User: A macrolide-specific ABC transporter ATPase from Candidatus Moranbacteria has a surface that mixes greasy side chains with charged and polar ones. How can a binder cover the first kind while making up for the water it strips from the second?

The target sequence is: MNHEKPIISLQNIKKSYLIGDTSYEALKGVSFDVFEGDFISIMGPSGSGKSTLMNIIGTLDVATKGKYFFNDLNITHYTEDELAQVRNEKIGFVFQSFNLIPRVSVYNNIERPMIYSNKITRSERRERVVSALKAVHLENKIDNMPNQLSGGQVQRVAIARSLVMNPEIILADEPTGNLDSKTSHDVMQFFQSLNQQGKTIILITHESDIAAYAKKSIILKDGFIVEEKSNSNNLG

The starting 76-residue minibinder is: MDDLIKELLEILKGYPPDQVFQILSVVARFKGTPEFEEFLKEIIELLRNPKNFSQIIMDLHWWIEYIRRRRRRDDD

The predicted pose of the binder on its target:
Amino acid sequence: MNHEKPIISLQNIKKSYLIGDTSYEALKGVSFDVFEGDFISIMGPSGSGKSTLMNIIGTLDVATKGKYFFNDLNITHYTEDELAQVRNEKIGFVFQSFNLIPRVSVYNNIERPMIYSNKITRSERRERVVSALKAVHLENKIDNMPNQLSGGQVQRVAIARSLVMNPEIILADEPTGNLDSKTSHDVMQFFQSLNQQGKTIILITHESDIAAYAKKSIILKDGFIVEEKSNSNNLG
Amino acid sequence: MDDLIKELLEILKGYPPDQVFQILSVVARFKGTPEFEEFLKEIIELLRNPKNFSQIIMDLHWWIEYIRRRRRRDDD
């Protein structure tokens, strides 16, 4: 079911790199929308442009041409500072290599995005950490260190960190790439549970069995979207 | 400096083309600045300790902001 306005709208997004005399066109005109409550996977082989697309969506890079709207705001020409604010406040990231700081507690790892915000008080940080940990069923681990957790638990802490700013979207880049297949299944079922709760999820993966957890898949090849398909197995 | 650039390019041989060009385009923003050698060393260190590519890019953006803040402070 389509909402009246998308959270994200990409319109003819092109990305070219020019380094010295060498030129590389990573995206050649990509258009699609993301709506509240969507669960979309982005797939493609190495060199298809999926990493470039993911980084543009995550405001980690800027398009060469085209338009990017976030909540009806045209952010195509935002400054680096404005893009950093969008990243910190509106986008929750989950990475393949969890990137937890091993020498600080679960609590301190999860609160870090809030420390960079000037909008969240110190007293509010603990409440949000507890709430994020409840959402991933790890509230009893708040004082633990990362080396006391299983790989699946470490990834759930990283997911909790991605939730702590109450982002508009969760952007997951190969989130199970370092996990065995049983743990990968558990993590992906958890993403489905978040989506069922209304969270909007964009998943980047090269693995078709992981992509099948999403409601819809977008297939990139050579800088173009070549296919969009619904994943009926999820019936979402 | 040439040694650092050669080292970076050697490491990047293990990356797909769009990721290579994205790293190089971020690096190129600092070419000609006093901090350029510092950035090359930090980028090489980041790439030697492999992380998810999007996290590497995020870390580079944070370093860009750190240097910009340092320049403003020094100019004041």
């Amino acid at each position: 079911m389509n909402h009246e306005k998308p959270i994200i709208s990409l319109q003819n997004i092109k990305k070219s790199y020019l380094i010295g005399d060498t030129s590389y066109e990573a995206l050649k005109g990509v258009s699609f929308d993301v709506f509240e409550g969507d669960f979309i996977s982005i797939m493609g082989p190495s060199g298809s442009g999926k990493s470039t697309l993911m980084n543009i969506i995550g405001t980690l890079d800027v398009a060469t041409k085209g338009k990017y709207f976030f909540n009806d705001l045209n952010i195509t020409h935002y400054t680096e500072d404005e893009l950093a604010q969008v990243r910190n406040e509106k986008i929750g990231f989950v990475f393949q290599s969890f990137n937890l700081i091993p020498r600080v507690s679960v609590y301190n790892n999860i609160e870090r995005p809030m420390i960079y915000s000037n909008k969240i008080t110190r007293s509010e940080r603990r409440e949000r950490v507890v709430s994020a940990l409840k959402a991933v069923h790890l509230e009893n681990k708040i004082d633990n260190m990362p080396n006391q957790l299983s790989g699946g638990q470490v990834q759930r802490v990283a997911i909790a960190r991605s939730l702590v700013m109450n982002p508009e979207i969760i952007l997951a880049d190969e989130p199970t790439g370092n996990l065995d297949s049983k743990t990968s299944h558990d993590v992906m079922q958890f993403f489905q549970s978040l989506n069922q709760q209304g969270k909007t999820i964009i998943l980047i993966t090269h693995e078709s069995d992981i992509a099948a957890y999403a409601k819809k898949s977008i297939i990139l090849k050579d800088g173009f979207i070549v296919e969009e398909k619904s994943n009926s197995n999820n019936l979402g | 400096m040439d040694d650092l650039i050669k080292e970076l390019l050697e490491i990047l041989k293990g990356y797909p083309p769009d990721q290579v060009f994205q790293i190089l385009s971020v690096v190129a923003r600092f070419k000609g600045t006093p901090e350029f050698e510092e950035f090359l060393k930090e980028i090489i260190e980041l790439l030697r300790n492999p992380k998810n590519f999007s996290q590497i890019i995020m870390d580079l953006h944070w370093w860009i902001e750190y240097i910009r803040r340092r320049r403003r402070r020094d100019d004041d």

Model: That depends on the size and chemistry of individual binder side chains, which replacements can probe. Every structure and outcome here is computed rather than measured.

User: What do glutamate in place of the binder's Gln19 and phenylalanine in place of its Glu65 do to the strength of the complex?

Model: They are predicted to strengthen it. The starting design has no reliable placement, whereas this mutant settles onto the target. Glu19, in helix 2, hydrogen-bonds to target Ser51, and Phe65, in helix 4, rests against target Tyr116. Neither can be credited alone, and both enter the best design so far, on which each new mutant builds.

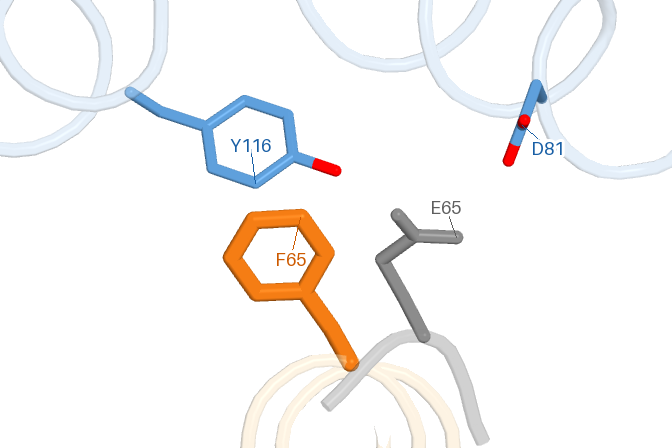
Phenylalanine (orange) in place of Glu65 (gray), with target Asp81 and Tyr116 (blue). Throughout, dashed lines are the polar contacts of just the one model drawn; some don't hold up in repeat predictions, and the text doesn't count them.

User: Will the target be bound less tightly with asparagine in place of Asp18 and tyrosine in place of His61?

Model: Yes, far less tightly in the prediction. Asp18 hydrogen-bonds to target Thr52, while His61 bonds to the backbone of target Leu60 and lies against target Arg87. The mutant cannot be placed reliably, and disturbing either anchor could be responsible.

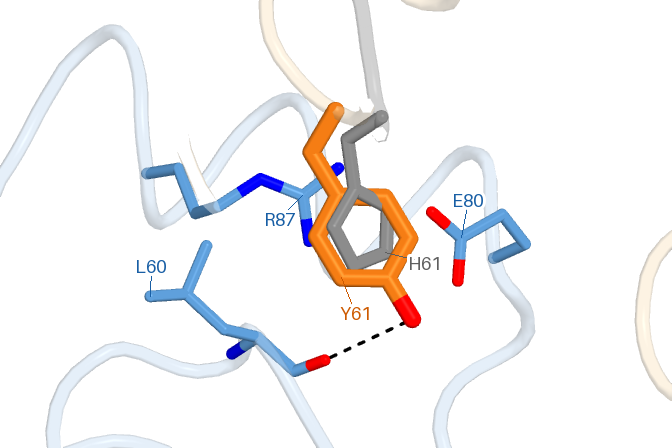
Tyrosine in place of His61, with target Leu60, Glu80 and Arg87.

User: What is the expected outcome of methionine in place of Asn52 and tyrosine in place of Phe65?

Model: Probably diminished binding, with no dependable arrangement. The binder's loop residue Asn52 hydrogen-bonds to the side chain and backbone of target Asp173, which methionine could hardly imitate. The added hydroxyl near target Tyr116 might also contribute.

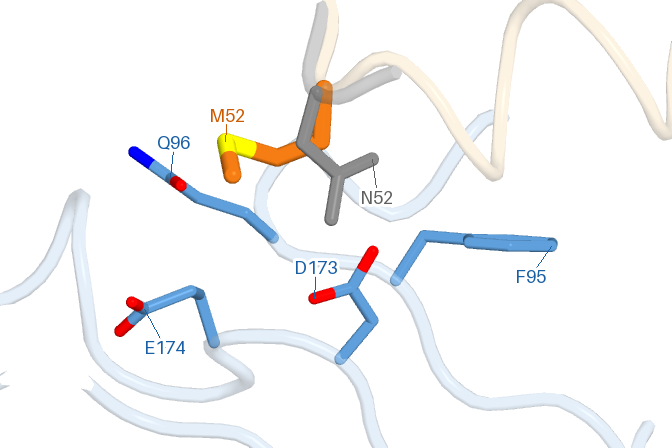
Methionine in place of Asn52, with target Gln96 and Asp173.

User: Is valine in place of Gln22, with glutamate in place of Ser25, harmful or helpful?

Model: Very harmful, the prediction suggests, and the placement becomes uncertain. Valine cannot make Gln22's hydrogen bonds to target Asn55 and Asp61. Ser25 only grazes target Tyr17 and Ile19, where a charge may be unwelcome.

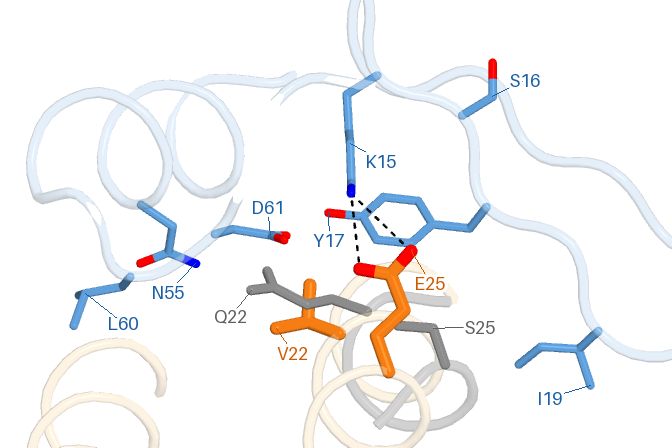
Valine in place of Gln22 and glutamate in place of Ser25, with target Tyr17, Asn55 and Asp61.

User: What do tryptophan in place of Asp18 and lysine in place of Phe21 do to the complex?

Model: They weaken it greatly in the model, leaving no clear fit. Tryptophan removes the carboxylate beside target Thr52, and lysine puts a charge where Phe21 meets target Tyr17, Ile19, Thr22 and Tyr24. Either could matter.

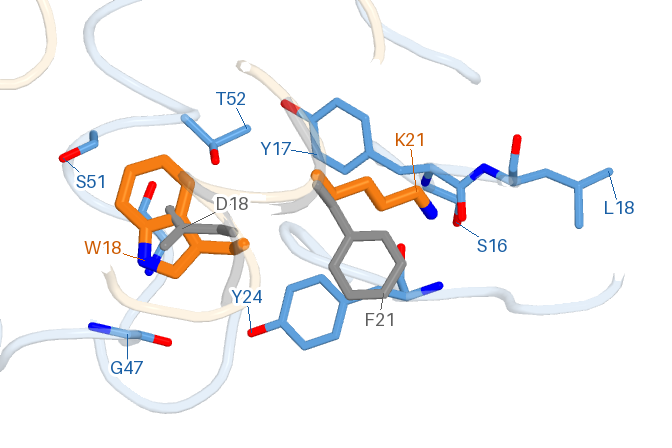
Tryptophan in place of Asp18 and lysine in place of Phe21, overlaid on the earlier pose, with target Tyr17, Tyr24 and Thr52.

User: Will binding be looser with tryptophan in place of Pro17 and tyrosine in place of Asn52?

Model: Yes, much looser binding is predicted, with no settled orientation. Pro17 sits against target Tyr24, and Asn52 bonds to target Asp173. Large rings may not fit where these compact residues do.

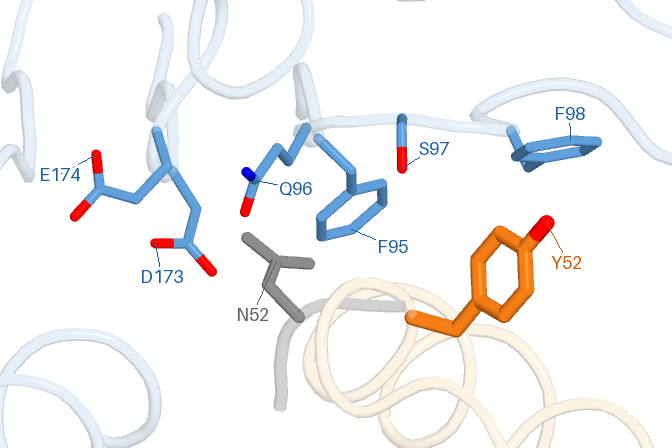
Tyrosine in place of Asn52, with target Gln96 and Asp173.

User: What is expected from isoleucine in place of Gln55?

Model: Probably greatly diminished binding. Gln55, in helix 4, lies against target Phe95 and Asn99, and this replacement alone unsettles the complex. A branched hydrocarbon may lack the reach and polar tip that this mixed patch calls for.

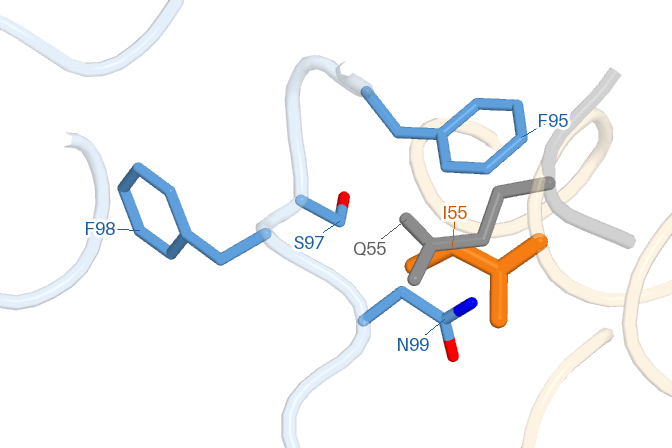
Isoleucine in place of Gln55, with target Phe95 and Asn99.

User: Is lysine in place of Arg29, with glutamate in place of Phe53, harmful or helpful?

Model: Very harmful, apparently, with no trustworthy modelled complex. Arg29 forms a salt bridge with target Glu80, which lysine could in principle retain, and Phe53 only brushes target Ser51 and Asn55. These contacts do not explain so large a loss.

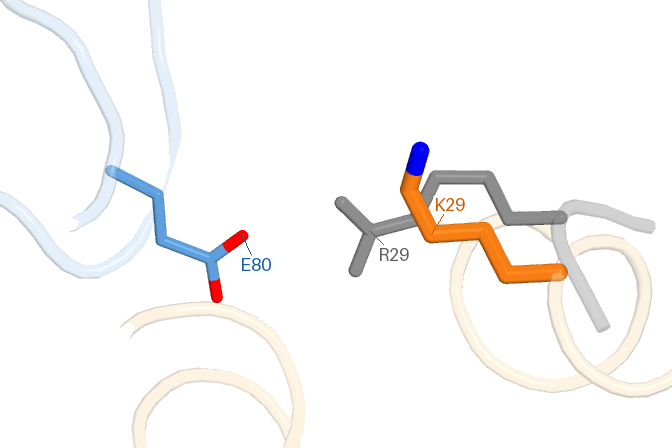
Lysine in place of Arg29, overlaid on the earlier pose, with target Glu80.

User: What do glutamate in place of Asn52 and tyrosine in place of Arg68 do to binding strength?

Model: They are predicted to weaken it sharply, leaving the arrangement unresolved. Arg68 hardly reaches target Glu80, whereas Asn52 bonds to target Asp173, which might repel a glutamate. The two effects cannot be separated.

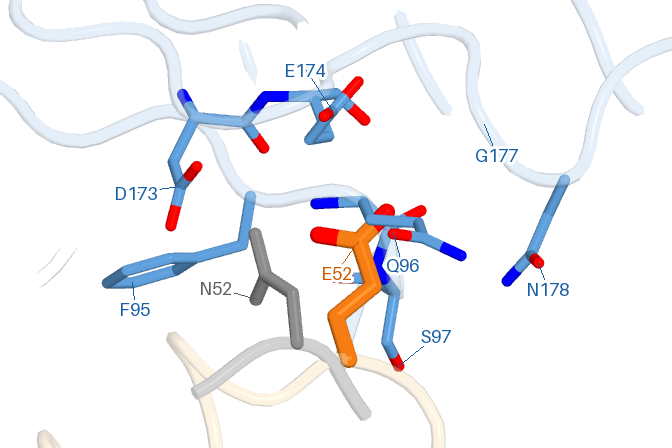
Glutamate in place of Asn52, overlaid on the earlier pose, with target Asp173 and Glu174.

User: Will the target be held less tightly with serine in place of Pro16?

Model: Yes, less tightly as modelled, and without a clear placement. Pro16 only skims target Ser46 and Gly47, so contacts explain little. Its ring may stiffen the loop leading into helix 2.

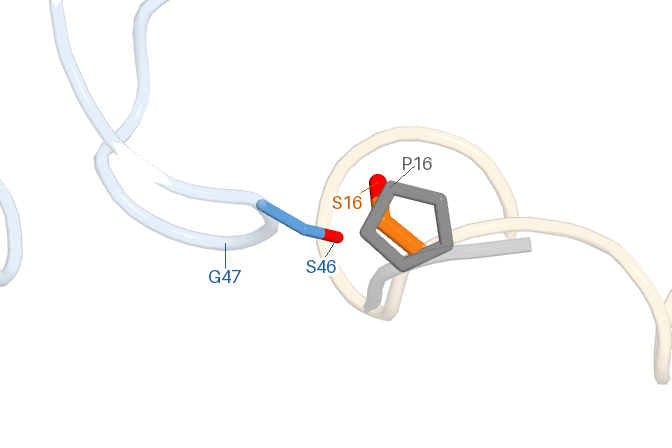
Serine in place of Pro16, with target Ser46 and Gly47.

User: What is the expected outcome of methionine in place of Arg29 and histidine in place of Lys51?

Model: Probably diminished binding, with an uncertain fit. Methionine cannot keep the salt bridge to target Glu80. Lys51 has only marginal contact with target Ser97 and Asn99, but its replacement may still contribute.

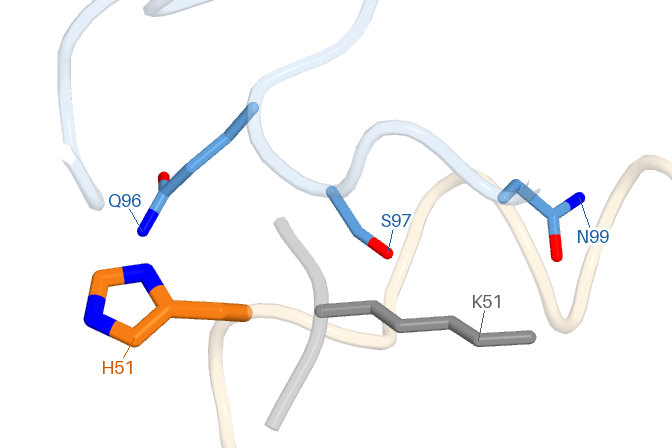
Histidine in place of Lys51, overlaid on the earlier pose, with target Ser97 and Asn99.

User: Is alanine in place of Gln22, with leucine in place of Arg68, harmful or helpful?

Model: Harmful, apparently, and no firm arrangement is predicted. Alanine lacks the amide that bonds to target Asn55 and Asp61, while leucine removes a positive charge near target Glu80. The first mutant remains the best design so far.

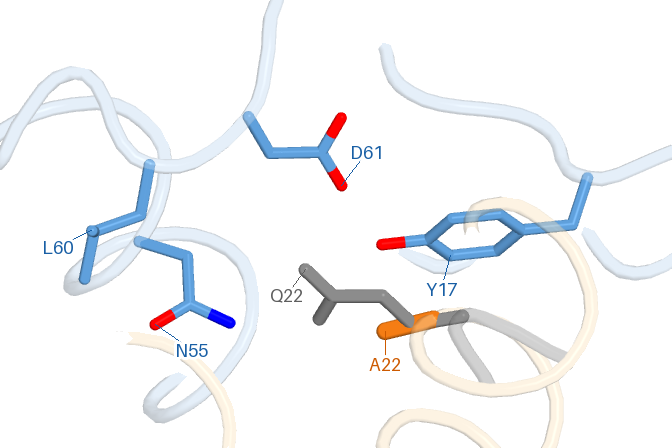
Alanine in place of Gln22, with target Tyr17, Asn55 and Asp61.

User: What do methionine in place of Ser54 and threonine in place of Ile57 do to the complex?

Model: They strengthen it in the prediction, and both are kept. Ser54 touches the target's own Met54 and hydrogen-bonds to target Asp173. Methionine gives up that bond but also reaches target Phe93, Phe95 and Leu171, plausibly burying more greasy surface. Thr57 retains isoleucine's contact with target Leu60 and adds a hydrogen bond to target Asn55. Nearby, binder Asn52 trades its bond to the backbone of target Asp173 for one to target Gln96. Either replacement, or both, could supply the gain.

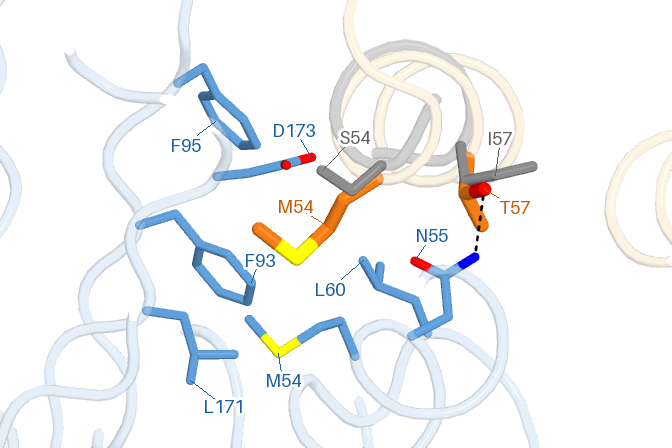
Methionine in place of Ser54 and threonine in place of Ile57, with target Asn55, Phe93, Phe95 and Leu171.

User: Will the target be bound less tightly with asparagine in place of Gln22?

Model: Yes, far less tightly by prediction, with no reliable orientation. Gln22 now hydrogen-bonds to target Tyr17, Asn55 and Asp61. Asparagine offers the same amide on a chain one carbon shorter, so reach seems essential, consistent with the valine and alanine mutants.

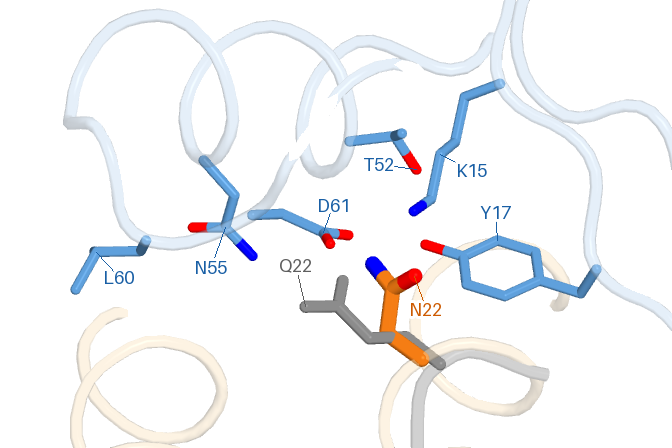
Asparagine in place of Gln22, overlaid on the earlier pose, with target Tyr17, Asn55 and Asp61.

User: What is expected from tyrosine in place of Met58?

Model: Probably improved binding, so it is carried forward. Both side chains nestle against target Leu60, Phe93 and Phe95, but a broad, rigid ring may suit those aromatic neighbours better. Elsewhere, binder Ser25 gains contact with target Tyr17, and binder Thr57 loses contact with target Leu60.

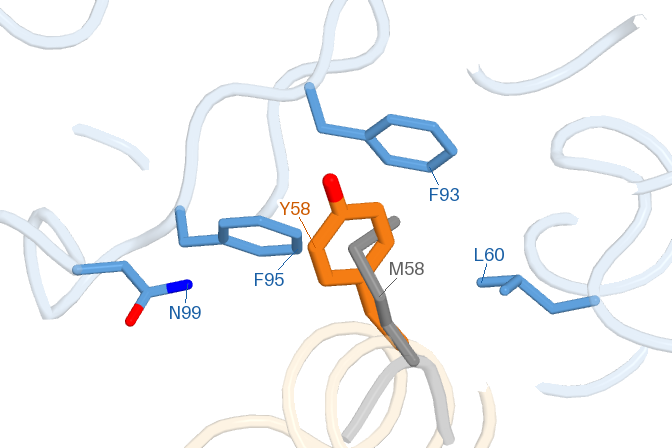
Tyrosine in place of Met58, with target Leu60, Phe93 and Phe95.

User: Is glycine in place of Phe21, with arginine in place of Ala28, harmful or helpful?

Model: Helpful, according to the prediction, and both stay. Glycine surrenders most of the ring's contact with target Tyr17, Ile19, Thr22 and Tyr24. However, where Ala28 has no steady partner, arginine lies against target Leu18 and hydrogen-bonds to its backbone. Binder Gln22 also gains a bond to the backbone of target Leu60. These gains may outweigh the lost packing, though neither replacement is tested alone.

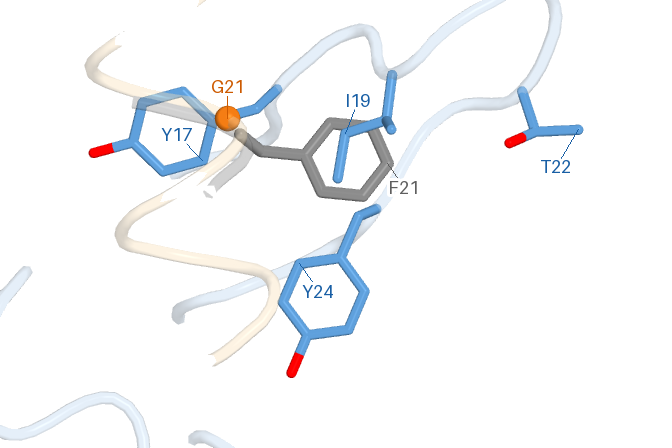
Glycine in place of Phe21, with target Tyr17, Ile19, Thr22 and Tyr24.

User: What do glycine in place of Pro17 and tyrosine in place of Gln55 do to binding strength?

Model: They greatly weaken predicted binding and leave the placement in doubt. Glycine removes the ring resting on target Tyr24 and may loosen helix 2. Gln55 by now hydrogen-bonds to target Ser97, and tyrosine, like isoleucine, may be a poor substitute for its flexible amide.

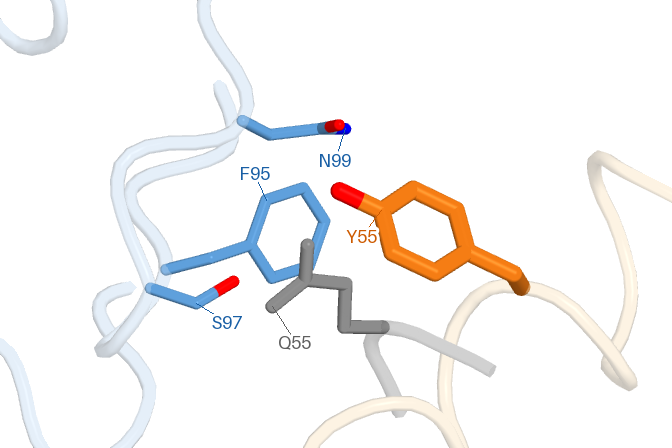
Tyrosine in place of Gln55, overlaid on the earlier pose, with target Phe95, Ser97 and Asn99.

User: Which design comes out best overall?

Model: The one carrying Glu19, Gly21, Arg28, Met54, Thr57, Tyr58 and Phe65. It is predicted to bind far better than the start, with a confidently modelled interface.

Its sequence is: MDDLIKELLEILKGYPPDEVGQILSVVRRFKGTPEFEEFLKEIIELLRNPKNFMQITYDLHWWIFYIRRRRRRDDD

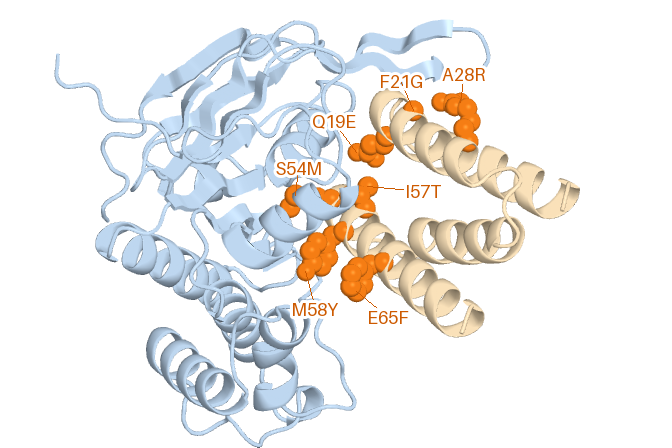
The final complex, with the target pale blue, the binder pale orange and the replaced side chains as orange spheres.

User: What does this target want from a binder?

Model: The predictions favor a greasy centre with precisely placed polar groups around it. On binder helix 4, flexible Met54 and aromatic Tyr58 cover target Phe93 and Phe95, while Gln55, Thr57, Asp59 and His61 supply hydrogen bonds. Farther along, binder Trp62 meets target Tyr116, and binder Arg68 pairs with target Asp81.

On helix 2, they favor a full-length glutamine at 22, acidic hydrogen-bond acceptors at 18 and 19 for target Thr52 and Ser51, and a long donor at 28 for the target's backbone. The binder's loop position 52 seems to suit a small amide beside target Asp173.

They argue most directly against shortening binder Gln22, putting isoleucine at 55 or putting serine at 16. Replacing binder Pro17, Asp18, Arg29, Asn52 or His61 also looks risky, although that evidence comes only from paired replacements.